A surface that mixes charged side chains, histidines, tyrosine rings and exposed loop backbone poses a chemical problem: a binder must displace the water around these groups and offer each something in return. Our target, a DinB family protein from Flavobacteriaceae, presents such a site.

Target sequence: MNDILNASVTTLEKSKSLLNGLTDDQLSNRGIAPYYSCVGSHLRHVLDFYDCVLNGINENTVDLTTRTRDERIRTECSYATQNVDRIINKIKSINDLDLSKRVKVIDDLGLGNIEIEYTLSALFAQMAVHATHHYAIISYILTNLGITIEDASFGYNPTSPINKVEKAS

Starting minibinder, 78 residues: GSVGNLTPAEQNKNLDAARILLEEVIGFDPAEKHNFLKLERARREAQSPEFQAAVREYAAEHGLDVDALRDAIRKILN

Predicted complex (target, then binder):
Amino acid sequence: MNDILNASVTTLEKSKSLLNGLTDDQLSNRGIAPYYSCVGSHLRHVLDFYDCVLNGINENTVDLTTRTRDERIRTECSYATQNVDRIINKIKSINDLDLSKRVKVIDDLGLGNIEIEYTLSALFAQMAVHATHHYAIISYILTNLGITIEDASFGYNPTSPINKVEKAS
Amino acid sequence: GSVGNLTPAEQNKNLDAARILLEEVIGFDPAEKHNFLKLERARREAQSPEFQAAVREYAAEHGLDVDALRDAIRKILN
């Protein structure tokens, strides 16, 4: 499996470590400013993006405006974990994918639907960056709830200083 | 201020109700609050008579204080 697909799997695996450390009440708690969203809402948004892409790549059209928004992903840690595993398994089952292939992406950037041409490689890279962005917001929520997870790198880019731990002083 | 008496559980209930209304009536996911264009659109659409009627109906149906629900919506959209 090439490095871009491996990056997606590695990024999704971080959410399993997160979910293993949370209760359902913690997952759905909306009390933290400024977003007043919950960890589960951000995770669901990440998973919906991956699902839209994986459902559309064989059709050469990816519609990011048709997200499922399954409420159980937002509220049940074990159900969310099953969905993370389902998406990881879909990615691992991809054979002979031409990452230079161009696909049409339908998205709403805030002014209504537009069509954007992507290579698959760029789209997969954007999915990983998008997930890391929401993980950073999740990390903010966790800190404000007083929750510590074992993965100290959660919410950081792979190249951030925390991922290059132990620089000599 | 008028709704500052809410317990954390009541606040979460009102925020979740606010999320349902924003997602179902105007298609705004609070997890996308970082997208300022979508946030600005949601702010405008939340002022519509249609959305305000949905807020009142939801509050009545679920036994919520309409002012508490409006405050929760404001917190999400602020």

All structures and binding effects here are computed estimates that only experiment could confirm. Each step makes substitutions in the incumbent, the best binder so far, and they carry forward only if the variant beats it.

Once p.Lys75Arg is in the sequence, predicted affinity is about unchanged. In binder helix 4, either side chain rests against target Tyr36. Both are long and cationic, which may make them interchangeable here, and Lys75 stays.

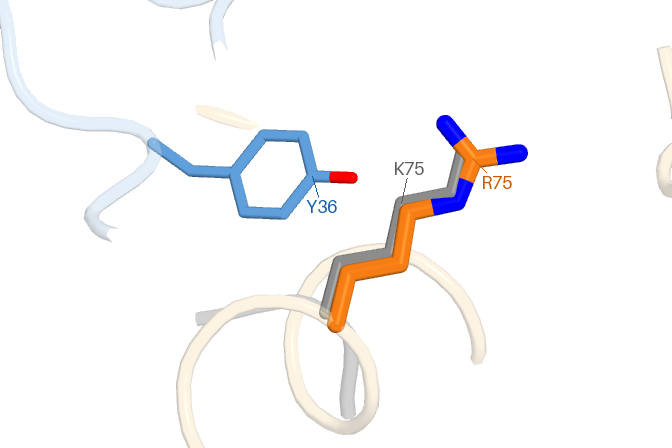
The p.Lys75Arg substitution beside target Tyr36, with the old side chain gray, the new one orange and target residues blue. These views use one predicted model apiece and draw its polar contacts as dashes; the text follows the consensus of the predictions, so the two can differ.

The predicted outcome of p.Asp16Tyr with p.Glu23Gln is a large loss of binding. In binder helix 1, Asp16 forms salt bridges with target Arg30 and Arg74, and Glu23 with target Arg44. The variant cannot be placed reliably on the target. Losing acids that face arginines is a plausible cause, though the two effects cannot be separated.

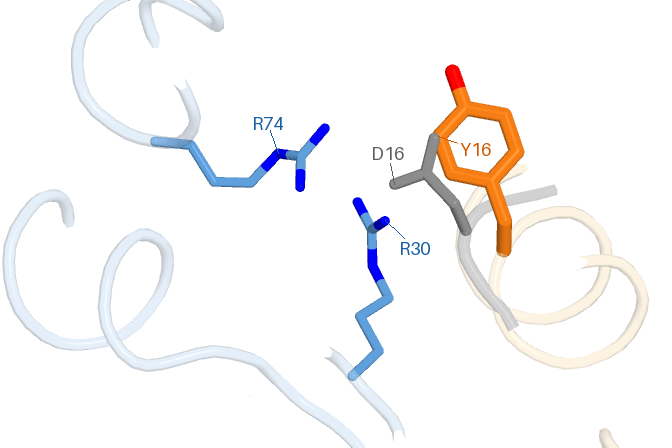
The p.Asp16Tyr substitution with target Arg30 and Arg74.

Against the incumbent, p.Asn12Gly with p.Glu32Ile likely loses heavily on computed binding. Binder Asn12 hydrogen-bonds to the backbone of target Arg30, while the binder's loop residue Glu32 touches target His45 and pairs with Arg67. Neither replacement has a polar side chain, but without a trustworthy model of the complex, the cause remains uncertain.

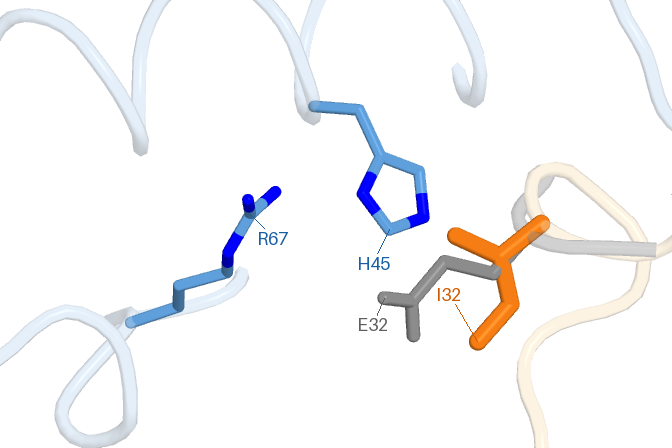
The p.Glu32Ile substitution with target His45 and Arg67.

With p.Arg19Glu and p.Asn78Gln in place, predicted affinity is higher. Arg19, in binder helix 1, pairs with target Glu71 but sits close to the like charges of Arg30, Arg44 and Arg74. Glu19 instead forms salt bridges with target Arg30 and Arg44 and a hydrogen bond to Ser41. Binder position 78 makes no lasting contact either way, so turning repulsion into attraction is the likelier explanation, although it is not tested alone. Both substitutions enter the incumbent.

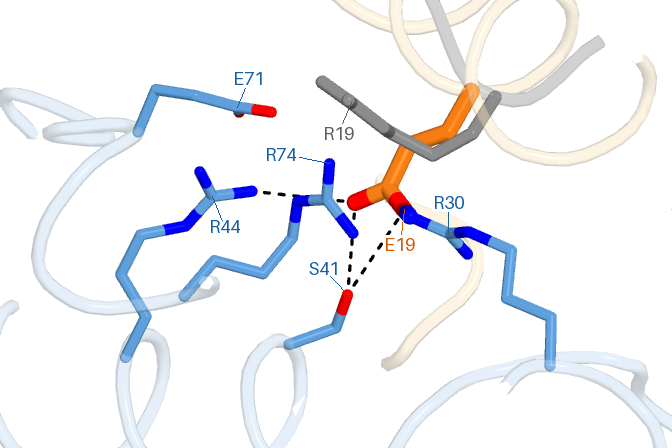
The p.Arg19Glu substitution among target Arg30, Ser41, Arg44, Glu71 and Arg74.

For modelled engagement of the target, p.Asn12Gln with p.Leu15Phe brings a loss. In binder helix 1, Gln12 keeps the hydrogen bonds to the backbone of target Ser28 and Arg30 and adds contact with Asn29. Phe15, like leucine, lies against target Arg30 and Tyr36. These contacts do not explain the decline.

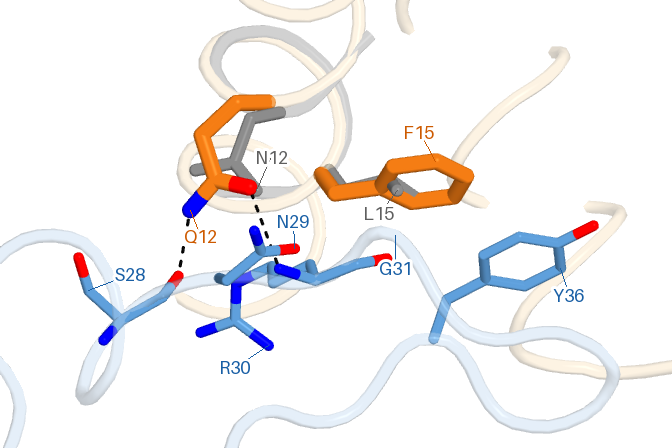
The p.Asn12Gln and p.Leu15Phe substitutions with target Ser28, Asn29, Arg30 and Tyr36.

Compared with the incumbent, p.Leu15Asp likely ties on predicted binding. Aspartate still touches target Arg30 but leaves Tyr36, and binder Asn12 trades its bonds to the target backbone for another hydrogen bond to Arg30. A negative charge near that arginine may offset the lost packing. Leu15 stays.

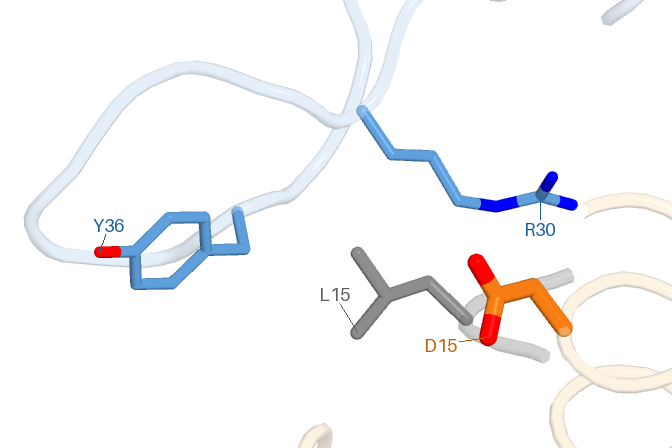
The p.Leu15Asp substitution with target Arg30 and Tyr36.

Once p.Ala31Val and p.Lys38Ala are introduced, expected affinity is about the same. In the binder loop, Ala31 touches target His42, whereas valine also reaches Ser41, His45 and His134. In binder helix 2, Ala38 gives up lysine's hydrogen bond to the backbone of target Asp108. A gain and a loss may cancel in this step, and neither substitution is kept.

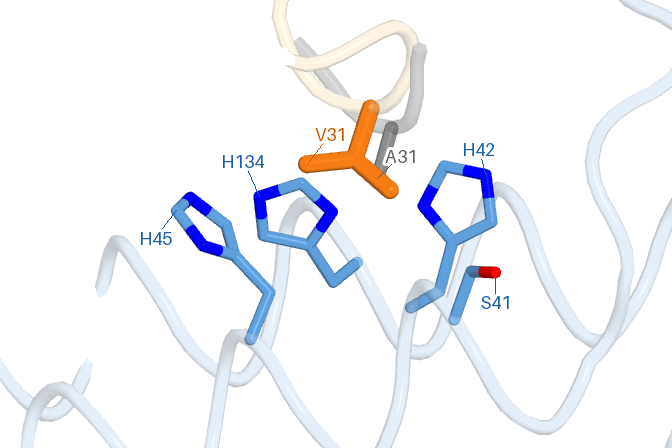
The p.Ala31Val substitution with target Ser41, His42, His45 and His134.

The computed outcome of p.Glu32Ala is weaker engagement. Binder Glu32 lies against target His45, while alanine finds no steady partner. A methyl group is apparently too little to replace glutamate, although this step alone cannot distinguish reach from charge.

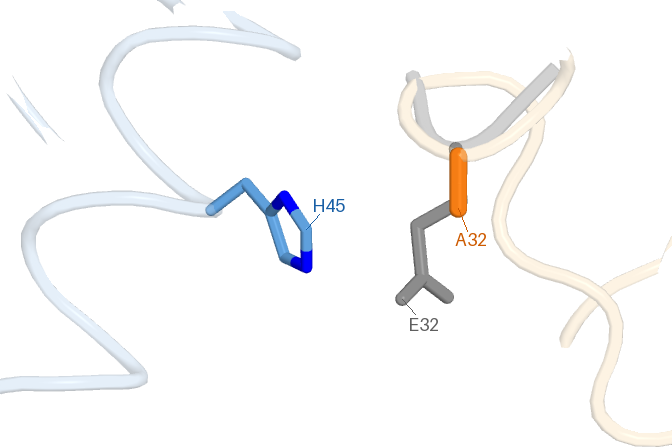
The p.Glu32Ala substitution with target His45.

Against the incumbent, p.Arg41Met likely loses on modelled binding. From binder helix 2, Arg41 forms a salt bridge with target Asp108 and a hydrogen bond to the Gly110 backbone. Methionine only grazes Gly110, suggesting that a long side chain needs the charged, hydrogen-bonding tip to be useful here.

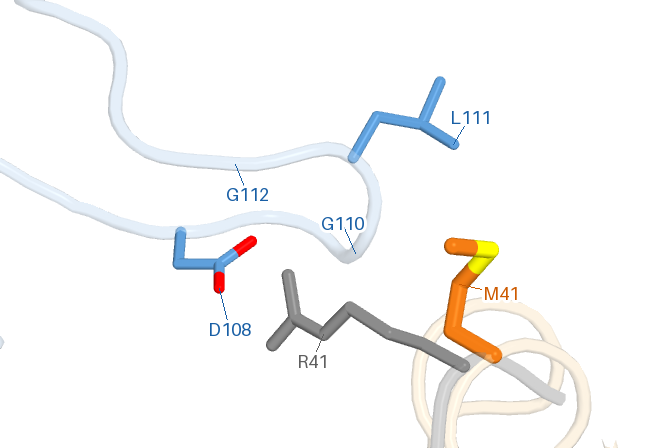
The p.Arg41Met substitution with target Asp108, Gly110, Leu111 and Gly112.

With p.Leu15Met and p.Arg41Lys in the sequence, predicted affinity is lower. Binder Lys41 preserves the salt bridge to target Asp108 but lacks the bond to Gly110, consistent with arginine's broader head serving two partners more easily. However, binder Met15 also loses target Tyr36, and binder Asn12 loses its bonds to the target backbone, so the cost cannot be assigned to lysine alone.

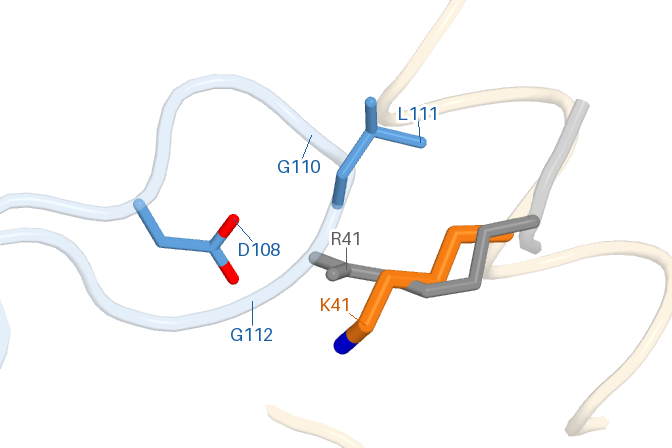
The p.Arg41Lys substitution with target Asp108, Gly110, Leu111 and Gly112.

The predicted outcome of p.Lys33Arg for target engagement is an improvement. In the binder loop, Lys33 lies against target Tyr35 and hydrogen-bonds to the Pro34 backbone. Arginine keeps only the tyrosine contact, while binder Ala31 gains contact with target His45. The flat guanidinium group may suit the aromatic ring better, though the contacts do not establish this. Arg33 joins the incumbent.

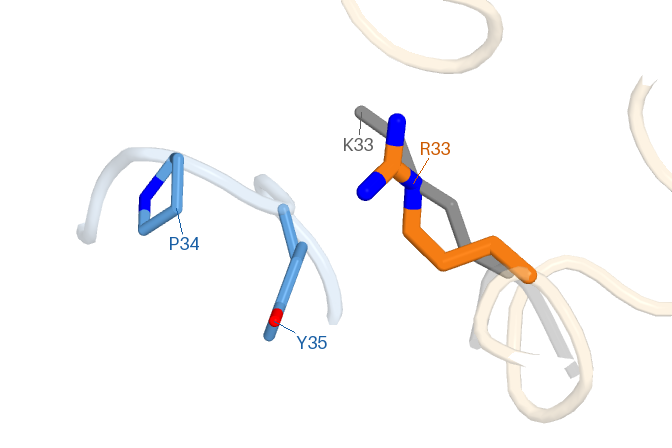
The p.Lys33Arg substitution with target Pro34 and Tyr35.

Set against this incumbent, p.Asn12Gln with p.Leu37Pro likely loses on computed binding. Binder Gln12 retains asparagine's partners. Leu37, in binder helix 2, covers target Gly110 and Leu111, whereas proline reaches only Gly110. Lost hydrophobic contact or helix strain could be responsible, but Gln12 also appears in an earlier losing pair and may contribute.

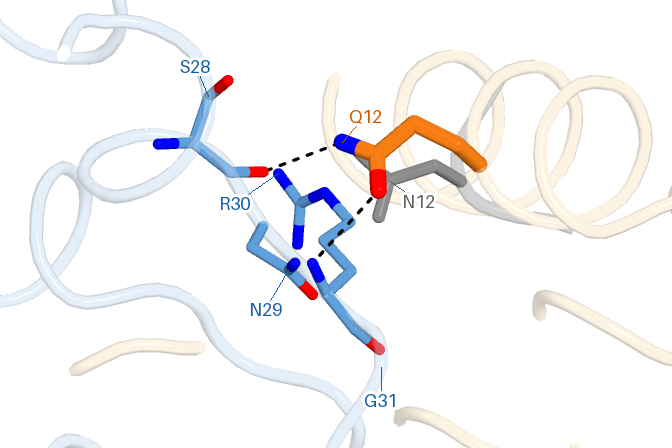
The p.Asn12Gln substitution with target Ser28, Asn29, Arg30 and Gly31.

Once p.Lys75Phe is present, expected affinity falls. Phenylalanine meets target Tyr36 just as lysine does, while binder Asn12 loses its bonds to the target backbone. Since arginine is tolerated at position 75, a cation may suit this tyrosine better than a second ring does.

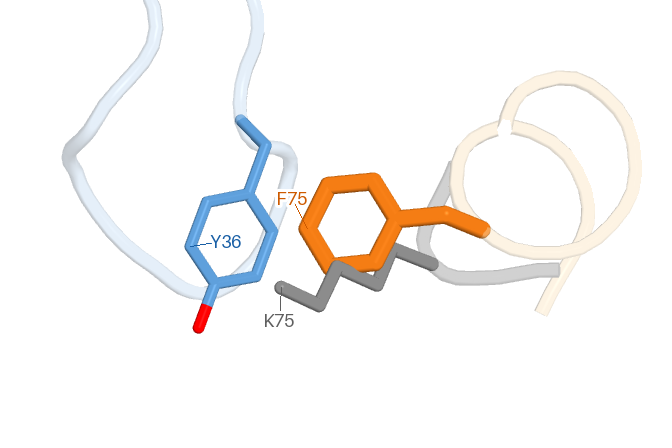
The p.Lys75Phe substitution with target Tyr36.

The modelled result of p.Asn12Val with p.Leu37Arg is a large loss of engagement. Binder Val12 cannot make asparagine's side-chain hydrogen bonds and loses steady contact with the target. Binder Arg37 still meets target Gly110 and Leu111, but brings a charge to a nonpolar patch. Hydrogen bonds from binder His34 to target His133 and from binder Asn35 to target Leu109 also disappear. Either substitution could be costly.

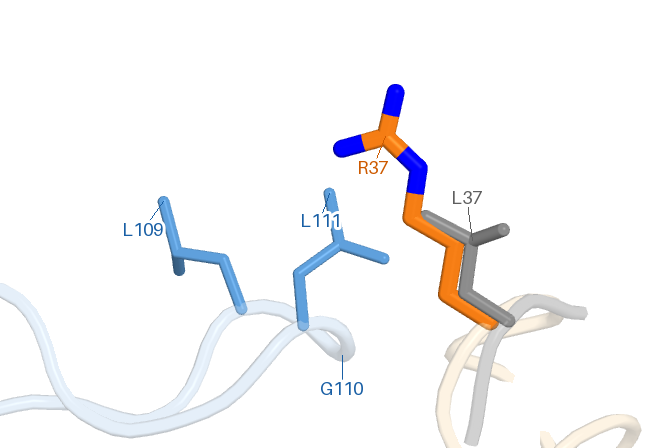
The p.Leu37Arg substitution with target Leu109, Gly110 and Leu111.

Against the incumbent, p.Asn35Val with p.Lys38Gln likely loses on predicted binding. In the binder loop, valine merely brushes target Leu109, whose backbone hydrogen-bonds with asparagine. Binder Gln38 keeps the bond to the backbone of target Asp108, but binder Arg41 loses its bond to target Gly110. A looser hold on this loop's backbone plausibly explains the combined effect.

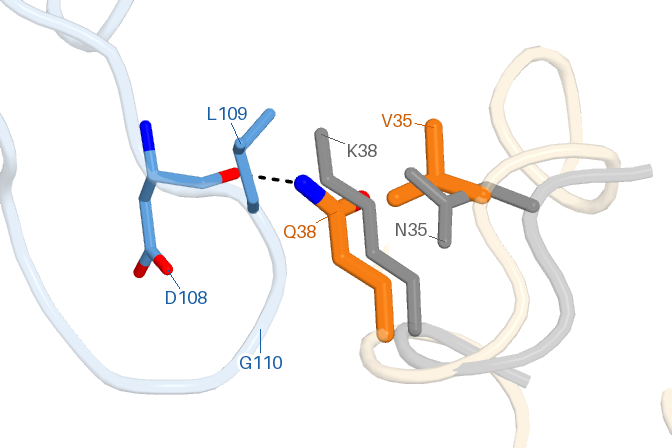
The p.Asn35Val and p.Lys38Gln substitutions with target Asp108, Leu109 and Gly110.

With p.Glu32Arg in place, computed affinity is far lower. Both side chains lie against target His45, so the contacts alone do not account for the drop. Charge reversal may, since binder Glu32 comes close enough to target Arg67 to pair with it in the starting model.

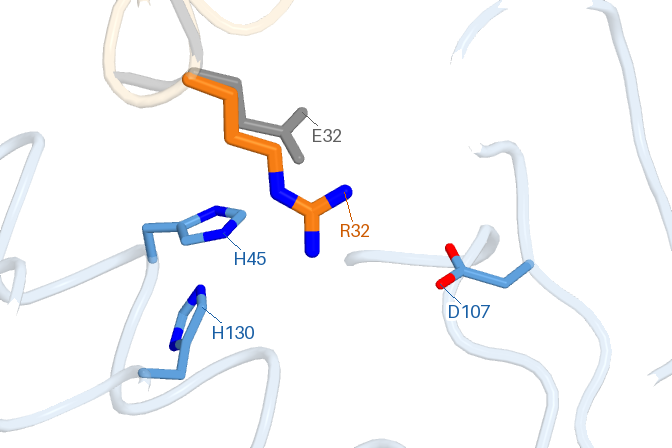
The p.Glu32Arg substitution with target His45, Asp107 and His130.

The outcome of p.Glu32Met is a predicted loss of binding. Methionine keeps glutamate's contact with target His45, though binder Ala31 loses its own. With short and long neutral residues both worse, and a positive one much worse, we can infer that position 32 benefits from the carboxylate itself.

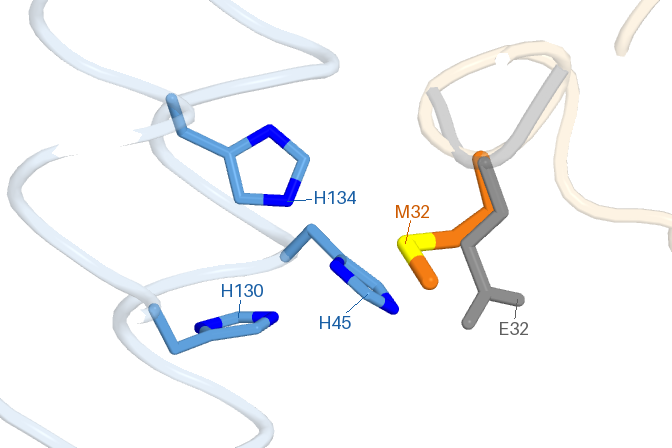
The p.Glu32Met substitution with target His45, His130 and His134.

The best design overall carries p.Arg19Glu, p.Lys33Arg and p.Asn78Gln. It is predicted to bind far better than the starting minibinder, and its interface is modelled with confidence.

Final sequence: GSVGNLTPAEQNKNLDAAEILLEEVIGFDPAERHNFLKLERARREAQSPEFQAAVREYAAEHGLDVDALRDAIRKILQ

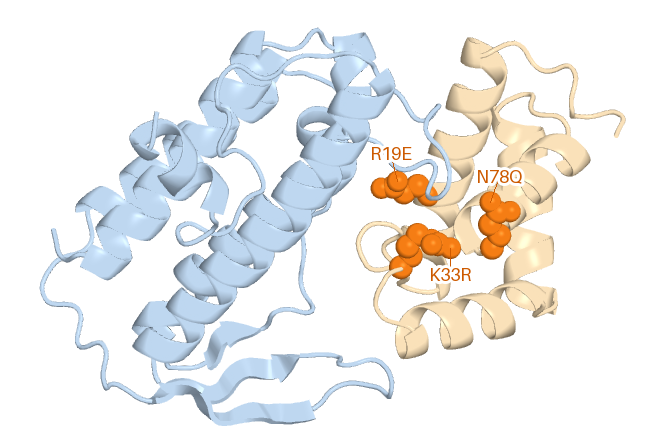
The final complex, with the target pale blue, the binder pale orange and side chains that differ from the start as orange spheres.

For this target, the predictions favor an acidic face on binder helix 1, where Asp16, Glu19 and Glu23 meet the target's cluster of Arg30, Arg44 and Arg74. Beside them, binder Asn12 bonds to the target backbone, and position 15 accepts leucine or aspartate. In the binder loop, they favor glutamate at 32 against target His45 and arginine at 33 against target Tyr35, with binder His34 and Asn35 supplying hydrogen bonds.

Along the target loop from Asp108 to Leu111, the favored binder offers nonpolar Leu37, hydrogen-bonding Lys38 and cationic Arg41, though only the last is tested alone. A long cation at binder position 75 suits target Tyr36. The predictions argue against positive charge at binder positions 19 and 32, neutral replacements at 32 and 41, and phenylalanine at 75. On the weaker evidence of paired substitutions, they also discourage removing the helix 1 acids, replacing Asn12 or Asn35, and putting proline or arginine at 37.